Q: What is the target, and how does the starting design sit on it?

A: The target is a DUF4878 domain-containing protein from a Spirochaetota bacterium, and the design is a 66-residue minibinder. Every structure and binding outcome here is a prediction from a modeled interface, not a measurement.

Target: MRILIYCAILLIGFTSCQPSKPLTPQEAFNALKDAYTHNNMQNVAALLSTNSKKRIATVIHNLQSMNKAQLSAFAQYYGISSDSIKTMNIPEYLLLQKKIAATRGDDVLLTALSQPIAQVTIAQSKATVQLYNGMSLIFVKEGPYWYFEYE

Starting binder: QRRVNLYDNFVDSAVDGLVPVLEPEMAETLKSAKGLSKKEREELRKKLEAEIIESAEDLRDKLRSA

In silico complex, binder last:
Amino acid sequence: MRILIYCAILLIGFTSCQPSKPLTPQEAFNALKDAYTHNNMQNVAALLSTNSKKRIATVIHNLQSMNKAQLSAFAQYYGISSDSIKTMNIPEYLLLQKKIAATRGDDVLLTALSQPIAQVTIAQSKATVQLYNGMSLIFVKEGPYWYFEYE
Amino acid sequence: QRRVNLYDNFVDSAVDGLVPVLEPEMAETLKSAKGLSKKEREELRKKLEAEIIESAEDLRDKLRSA
Repeated sequence: MRILIYCAILLIGFTSCQPSKPLTPQEAFNALKDAYTHNNMQNVAALLSTNSKKRIATVIHNLQSMNKAQLSAFAQYYGISSDSIKTMNIPEYLLLQKKIAATRGDDVLLTALSQPIAQVTIAQSKATVQLYNGMSLIFVKEGPYWYFEYE
Repeated sequence: QRRVNLYDNFVDSAVDGLVPVLEPEMAETLKSAKGLSKKEREELRKKLEAEIIESAEDLRDKLRSA
């Protein structure tokens, strides 16, 4: 009996520490807030809608179309390597976006995520999360889970 | 209610990052240009300024096509 208890405890200890997929827009908002505030961009990317991921991939492609002078200037100004842009993935783009927003002194996504939720309006597969400062964020349902619609 | 627009903020920020790097490079080019008349130097300055504006507008157009 005690050996079976130890094996059960060890099995629990080896389970993956992955965030639960959000079943509500409020859970998606709170998960996004936690991930974004701590720069966990792997988790931020996992909370994005399919449409958002497609659009970000297009923006990354367009960043990679910079000519040498543009790329050198952009990389120098933001303190990143030109090579990091050539191989950029979605989590790396999200970190770059946050770094750029901080450089300009206005991380609007962080500001929105720091607000209390004022109202959640759900129509079918779309949720609008209205915040007390007048901002809003859009979440979409894909299967049973809710994802952030990155605009 | 105001929706958060992350793409427009990123585009504007990316374009704004070009000018602070390109303007000093223009100034160095002008300093290094020897043997120019006063008129020729002013013409070079105007050309380089136009090239910076064109580069910034090109990047904005590239990023907004997403």

The binder's opening loop runs along a target strand, pairing backbones with G134 and S136. Its first helix lies against the target's helices, setting F10 among target V59, L63, Y93, L96, Q97 and I100. Its second helix touches the target around N62, M66 and Q70. Each round makes changes to the incumbent, the best binder so far.

Q: Does Q1H+D16Q+D58E weaken binding?

A: Yes, the prediction is far worse. In the incumbent, Q1 rests on target G134, D16 forms a salt bridge with target R104, and D58 hydrogen-bonds to target Q70. Glutamine removes the bridge's negative charge, but the variant has no reliable placement, so no single change can be blamed.

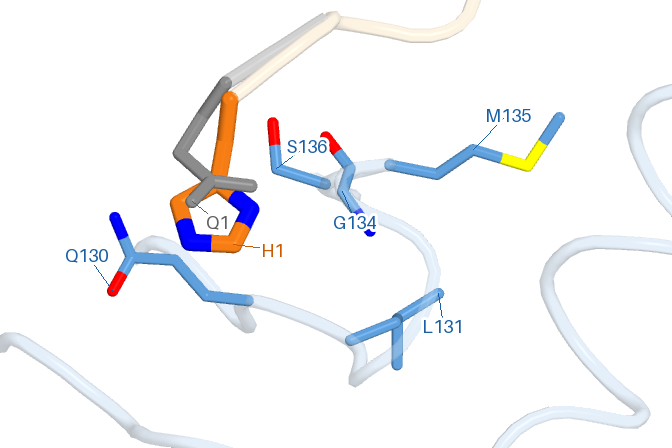
Q1H near target G134 and S136, with the old side chain gray, the new one orange and target residues blue. Throughout, dashed lines are the polar contacts of just the one model drawn; only those that persist from model to model count as bonds in the text.

Q: Good or bad for binding: R3E+V4I+L63F?

A: Very bad, by prediction. Binder R3 pairs with target E151, V4 nestles against target V108, M135 and L137, and binder L63 meets target N62 and L63. Glutamate could repel E151, and the larger side chains could crowd their sites, but the variant's position is too uncertain to tell.

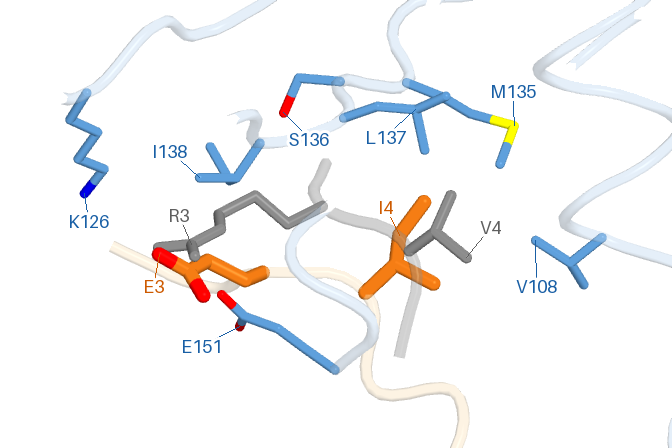
R3E and V4I with target V108, M135, L137, I138 and E151.

Q: Can the F10I+A14G+L59F variant out-bind the incumbent?

A: No, it is predicted to fall far short and finds no convincing pose. Binder F10 loses the ring that fills its largely hydrophobic pocket, A14 loses the methyl touching target F74, and L59 grows beside target M66. Any of these could matter.

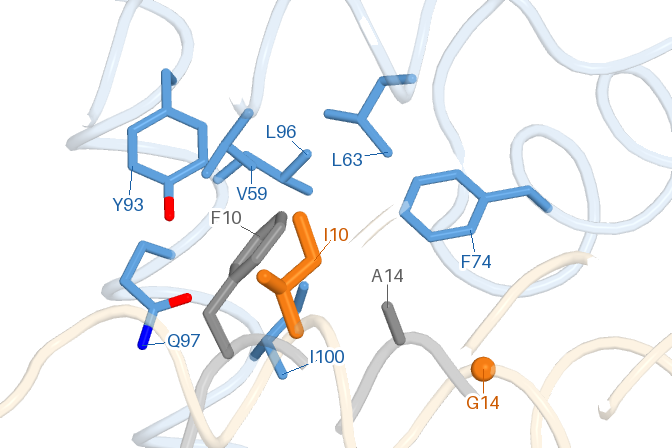
F10I and A14G with target V59, L63, F74, Y93 and I100.

Q: Does Y7K+N9L weaken binding?

A: Yes, in the prediction. Binder Y7 lies against target R55 and V59 and bonds to E151 through its backbone, while binder N9 only grazes target V108. The variant cannot be placed with confidence, leaving the cause open.

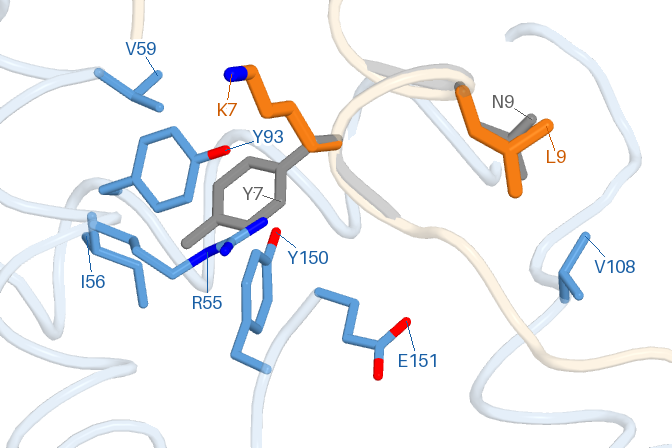
Y7K and N9L with target R55, V59, V108 and E151.

Q: Good or bad for binding: L18I?

A: Good, as modeled. In the binder's first helix, leucine leans on the target's polar Q70, whereas isoleucine reaches target A73 and F74. Those nonpolar partners plausibly suit it better, although this contact shifts between models. L18I is carried forward.

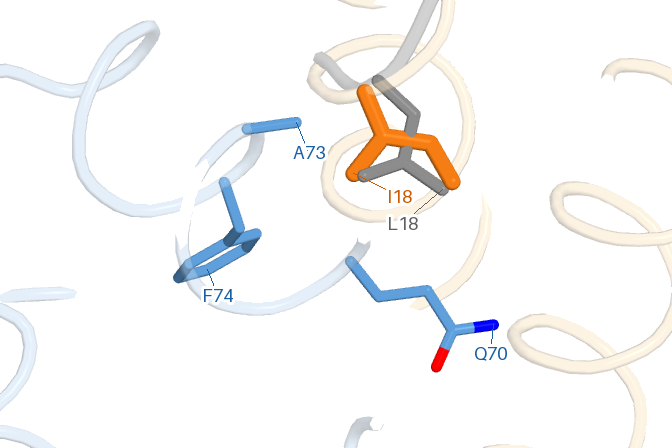
L18I with target Q70, A73 and F74.

Q: Can the Y7K+S13H+E25R variant out-bind the incumbent?

A: Yes, it is predicted to. Binder K7 touches less than tyrosine does but keeps target V59 and the backbone bond to E151. H13 trades serine's hydrogen bond to target R104 for one to D106, while lying against I100 and R104. Binder E25 has no lasting partner, but the longer R25 hydrogen-bonds to target S72 and Q76. Binder N9 also gains a bond to target D106.

The new polar contacts may explain the gain, though the credit cannot be divided. All three changes stay, so Y7K's earlier loss alongside N9L does not rule out lysine.

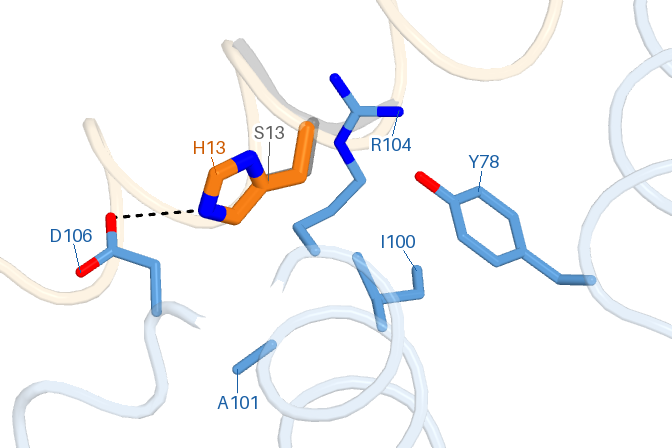
S13H with target Y78, I100, R104 and D106.

Q: Does D16E+K62V+A66F weaken binding?

A: Yes, the expected loss is large. Binder E16 preserves the salt bridge to target R104. Valine at binder position 62 keeps a backbone bond to target N62 but loses lysine's hydrogen bonds to S65 and Q70. At the binder's tip, F66 meets target R55 and T58, where alanine meets T58 and V59. Lost polar reach and added bulk are both plausible causes.

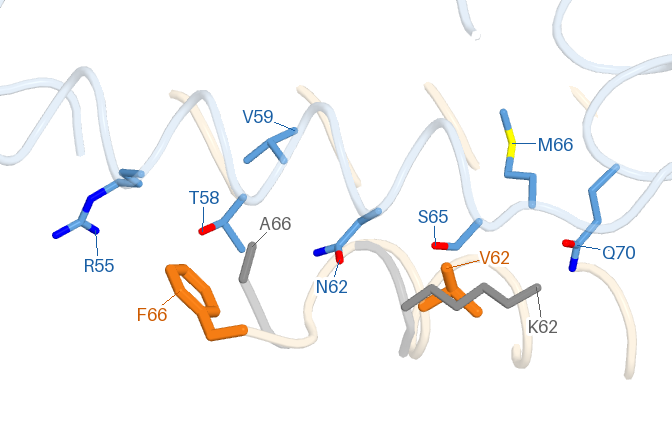
K62V and A66F with target R55, T58, N62, S65 and Q70.

Q: Good or bad for binding: F10Y?

A: Bad, by a wide predicted margin. Tyrosine still touches target V59, L63 and Q97 but loses Y93, L96 and I100, and binder H13 loses its bond to target D106. The only addition is a hydroxyl, which suggests that this snug, greasy pocket has neither room nor a good partner for it.

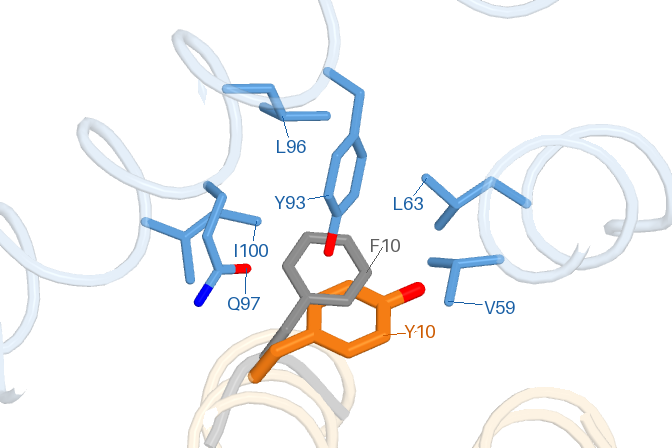
F10Y with target V59, L63, Y93, L96, Q97 and I100.

Q: Can the V4D+L22Q+L59M variant out-bind the incumbent?

A: No, it falls far short in the model. Aspartate loses all of binder V4's steady contacts, including the backbone bond to target S136, and neighboring R2 unpairs from target G134. Binder Q22 scarcely reaches target A73, which leucine covers, while M59 keeps target M66 and adds F74. A charge on a hydrophobic patch probably loosens the loop, though V4D is not tested alone.

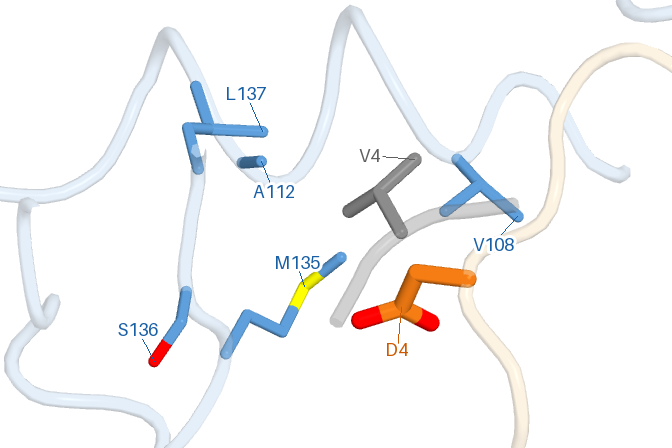
V4D with target V108, M135, S136 and L137.

Q: Does L6F weaken binding?

A: Yes, it is predicted to. At the start of the binder's first helix, phenylalanine keeps leucine's contacts with target L109, F148 and Y150 and adds V108 and E151. However, binder Q1 leaves target Q130 and G134, and R3 loses a hydrogen bond to target E149. The ring may gain its contacts by displacing the adjoining loop.

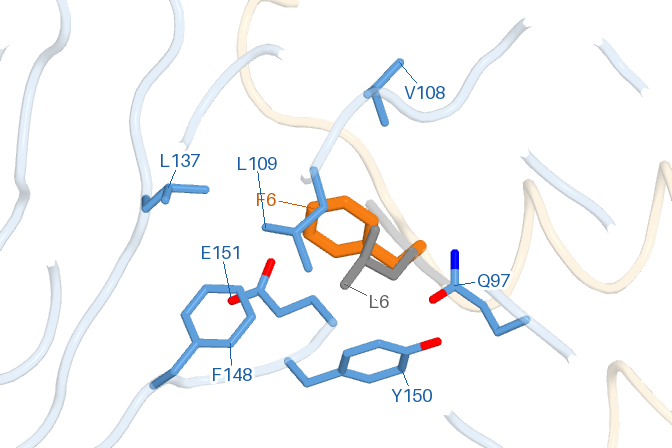
L6F with target V108, L109, F148, Y150 and E151.

Q: Good or bad for binding: L6P+S55G?

A: Good, according to the prediction. Binder P6 keeps target L109 and Y150, giving up F148 and a backbone bond to E151. Glycine keeps only the backbone one of binder S55's bonds to target Q70. Meanwhile binder Q1, V4 and K7 gain target S136, L109 and R55, respectively. Proline often suits a helix's first turn and may help its neighbors settle, but neither change is isolated. Both join the incumbent.

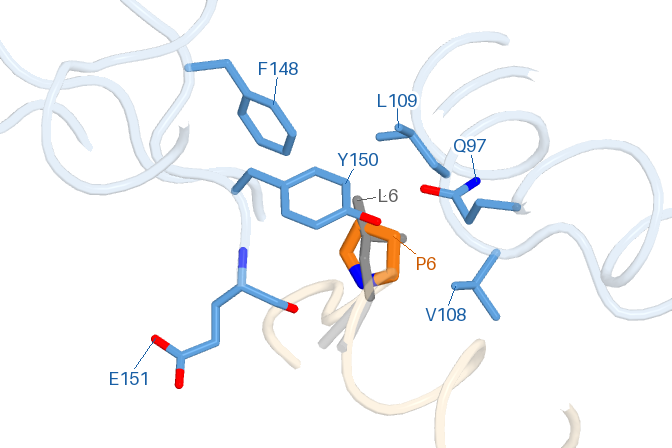
L6P with target L109, F148, Y150 and E151.

Q: Can the Q1N+V4K variant out-bind the incumbent?

A: No, it is predicted to trail far behind. The shorter N1 loses glutamine's hold on target Q130 and S136. Binder K4 merely brushes target V108, abandoning valine's hydrophobic patch, and R2 loses its backbone pairing with target G134 and S136. The resemblance to the V4D variant suggests that position 4 dislikes either charge.

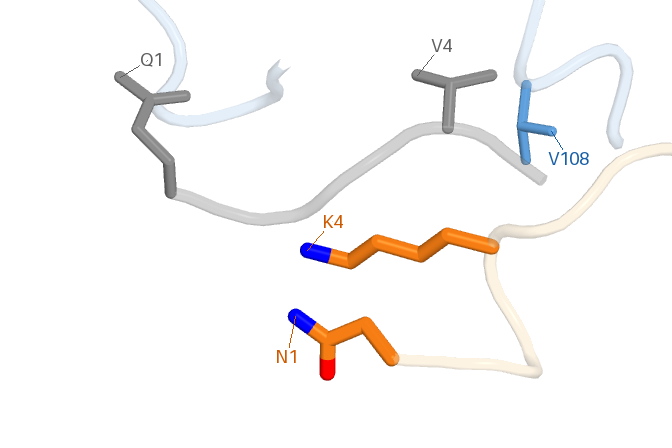
V4K and Q1N near target V108, with the old binder laid onto the new pose.

Q: Does G17A weaken binding?

A: No, predicted binding looks about the same. Glycine hardly meets target Y77, while alanine's methyl rests on Y77 and Y78. Binder D16 loses its salt bridge to target R104, and A14 its backbone bond to target Y78, so gains and losses may cancel. The incumbent keeps glycine.

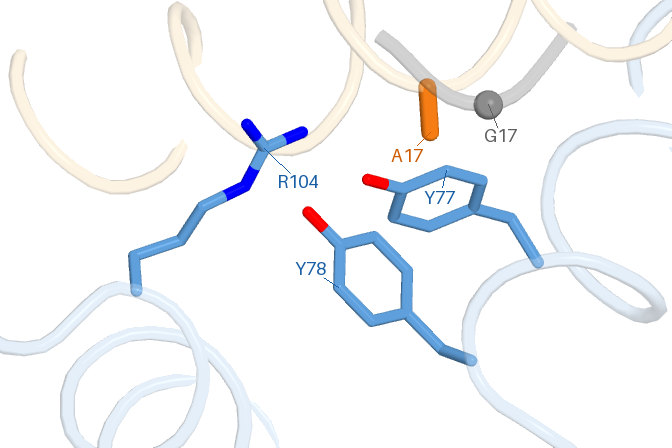
G17A with target Y77, Y78 and R104.

Q: Good or bad for binding: Q1N+A14V+G17A?

A: Bad, as computed. Binder N1 again lets go of the target. V14 presses on target F74 and Y78 in place of alanine's backbone bond to Y78, A17 touches target Y77, and binder F10 loses target V59. Since G17A alone is neutral, suspicion falls on the shortened first residue or on valine crowding the helix.

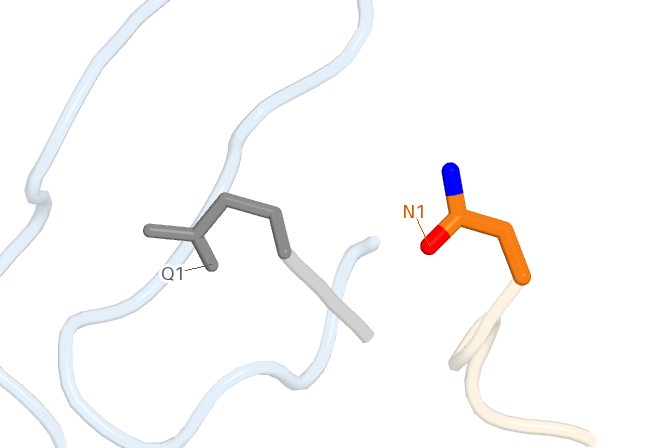
Q1N with the old binder laid onto the new pose and no target residue close enough to draw.

Q: Can the N9L+R64Y variant out-bind the incumbent?

A: No, the predicted shortfall is large. Binder N9 touches target V108, while leucine instead meets A101 and the charged D106, which its side chain cannot hydrogen-bond to. Binder position 64 has no regular partner with either residue. Both variants containing N9L fare worse, hinting at a polar preference, but the contacts do not explain so large a drop.

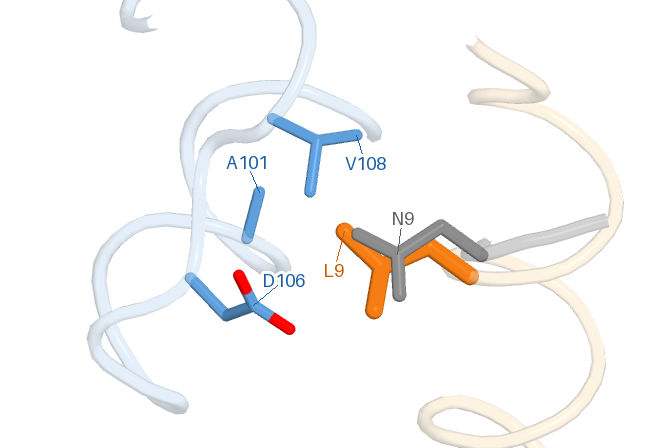
N9L with target A101, D106 and V108.

Q: Does H13D weaken binding?

A: Yes, in the model. Aspartate gains a salt bridge to target R104 but gives up histidine's hydrogen bond to target D106, and binder D16 loses its own bridge to R104. The new charge seems just to take over an existing partner, and it may sit uneasily near the acidic D106.

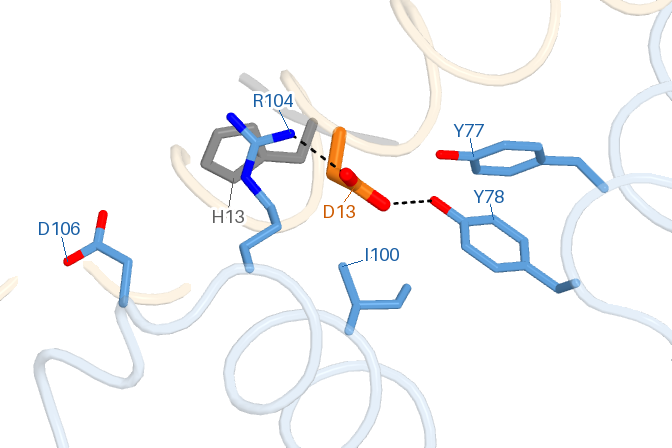
H13D with target Y78, I100, R104 and D106.

Q: Which design comes out best?

A: The one carrying L6P+Y7K+S13H+L18I+E25R+S55G. It has a confidently modeled interface and is predicted to bind far better than the starting design.

Final binder: QRRVNPKDNFVDHAVDGIVPVLEPRMAETLKSAKGLSKKEREELRKKLEAEIIEGAEDLRDKLRSA

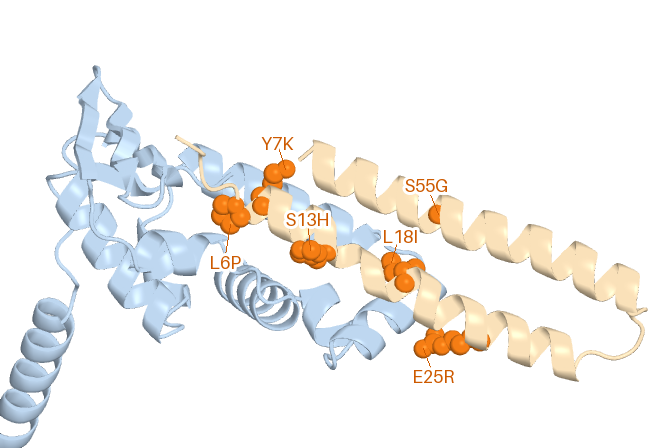
The final complex, with the target pale blue, the binder pale orange and side chains that differ from the start as orange spheres.

Q: What does this target want from a binder?

A: The predictions favor two hydrophobic anchors: phenylalanine at binder position 10, in the pocket around target Y93, L96 and I100, and valine at position 4, where the binder's loop pairs with the target strand. They also prefer isoleucine to leucine at binder position 18, and histidine to aspartate at 13, within reach of target D106.

Other preferences rest on grouped changes and are less certain. On the binder, these are compact proline at 6, a small residue at 14, polar side chains at 1 and 9, and long hydrogen-bond donors at 25 and 62, facing target S72 and Q76, and S65, respectively. The predictions argue against a hydroxyl on the ring at binder position 10, a charge at 4, a bulky ring at 6, and extra contacts that cost the opening loop its grip.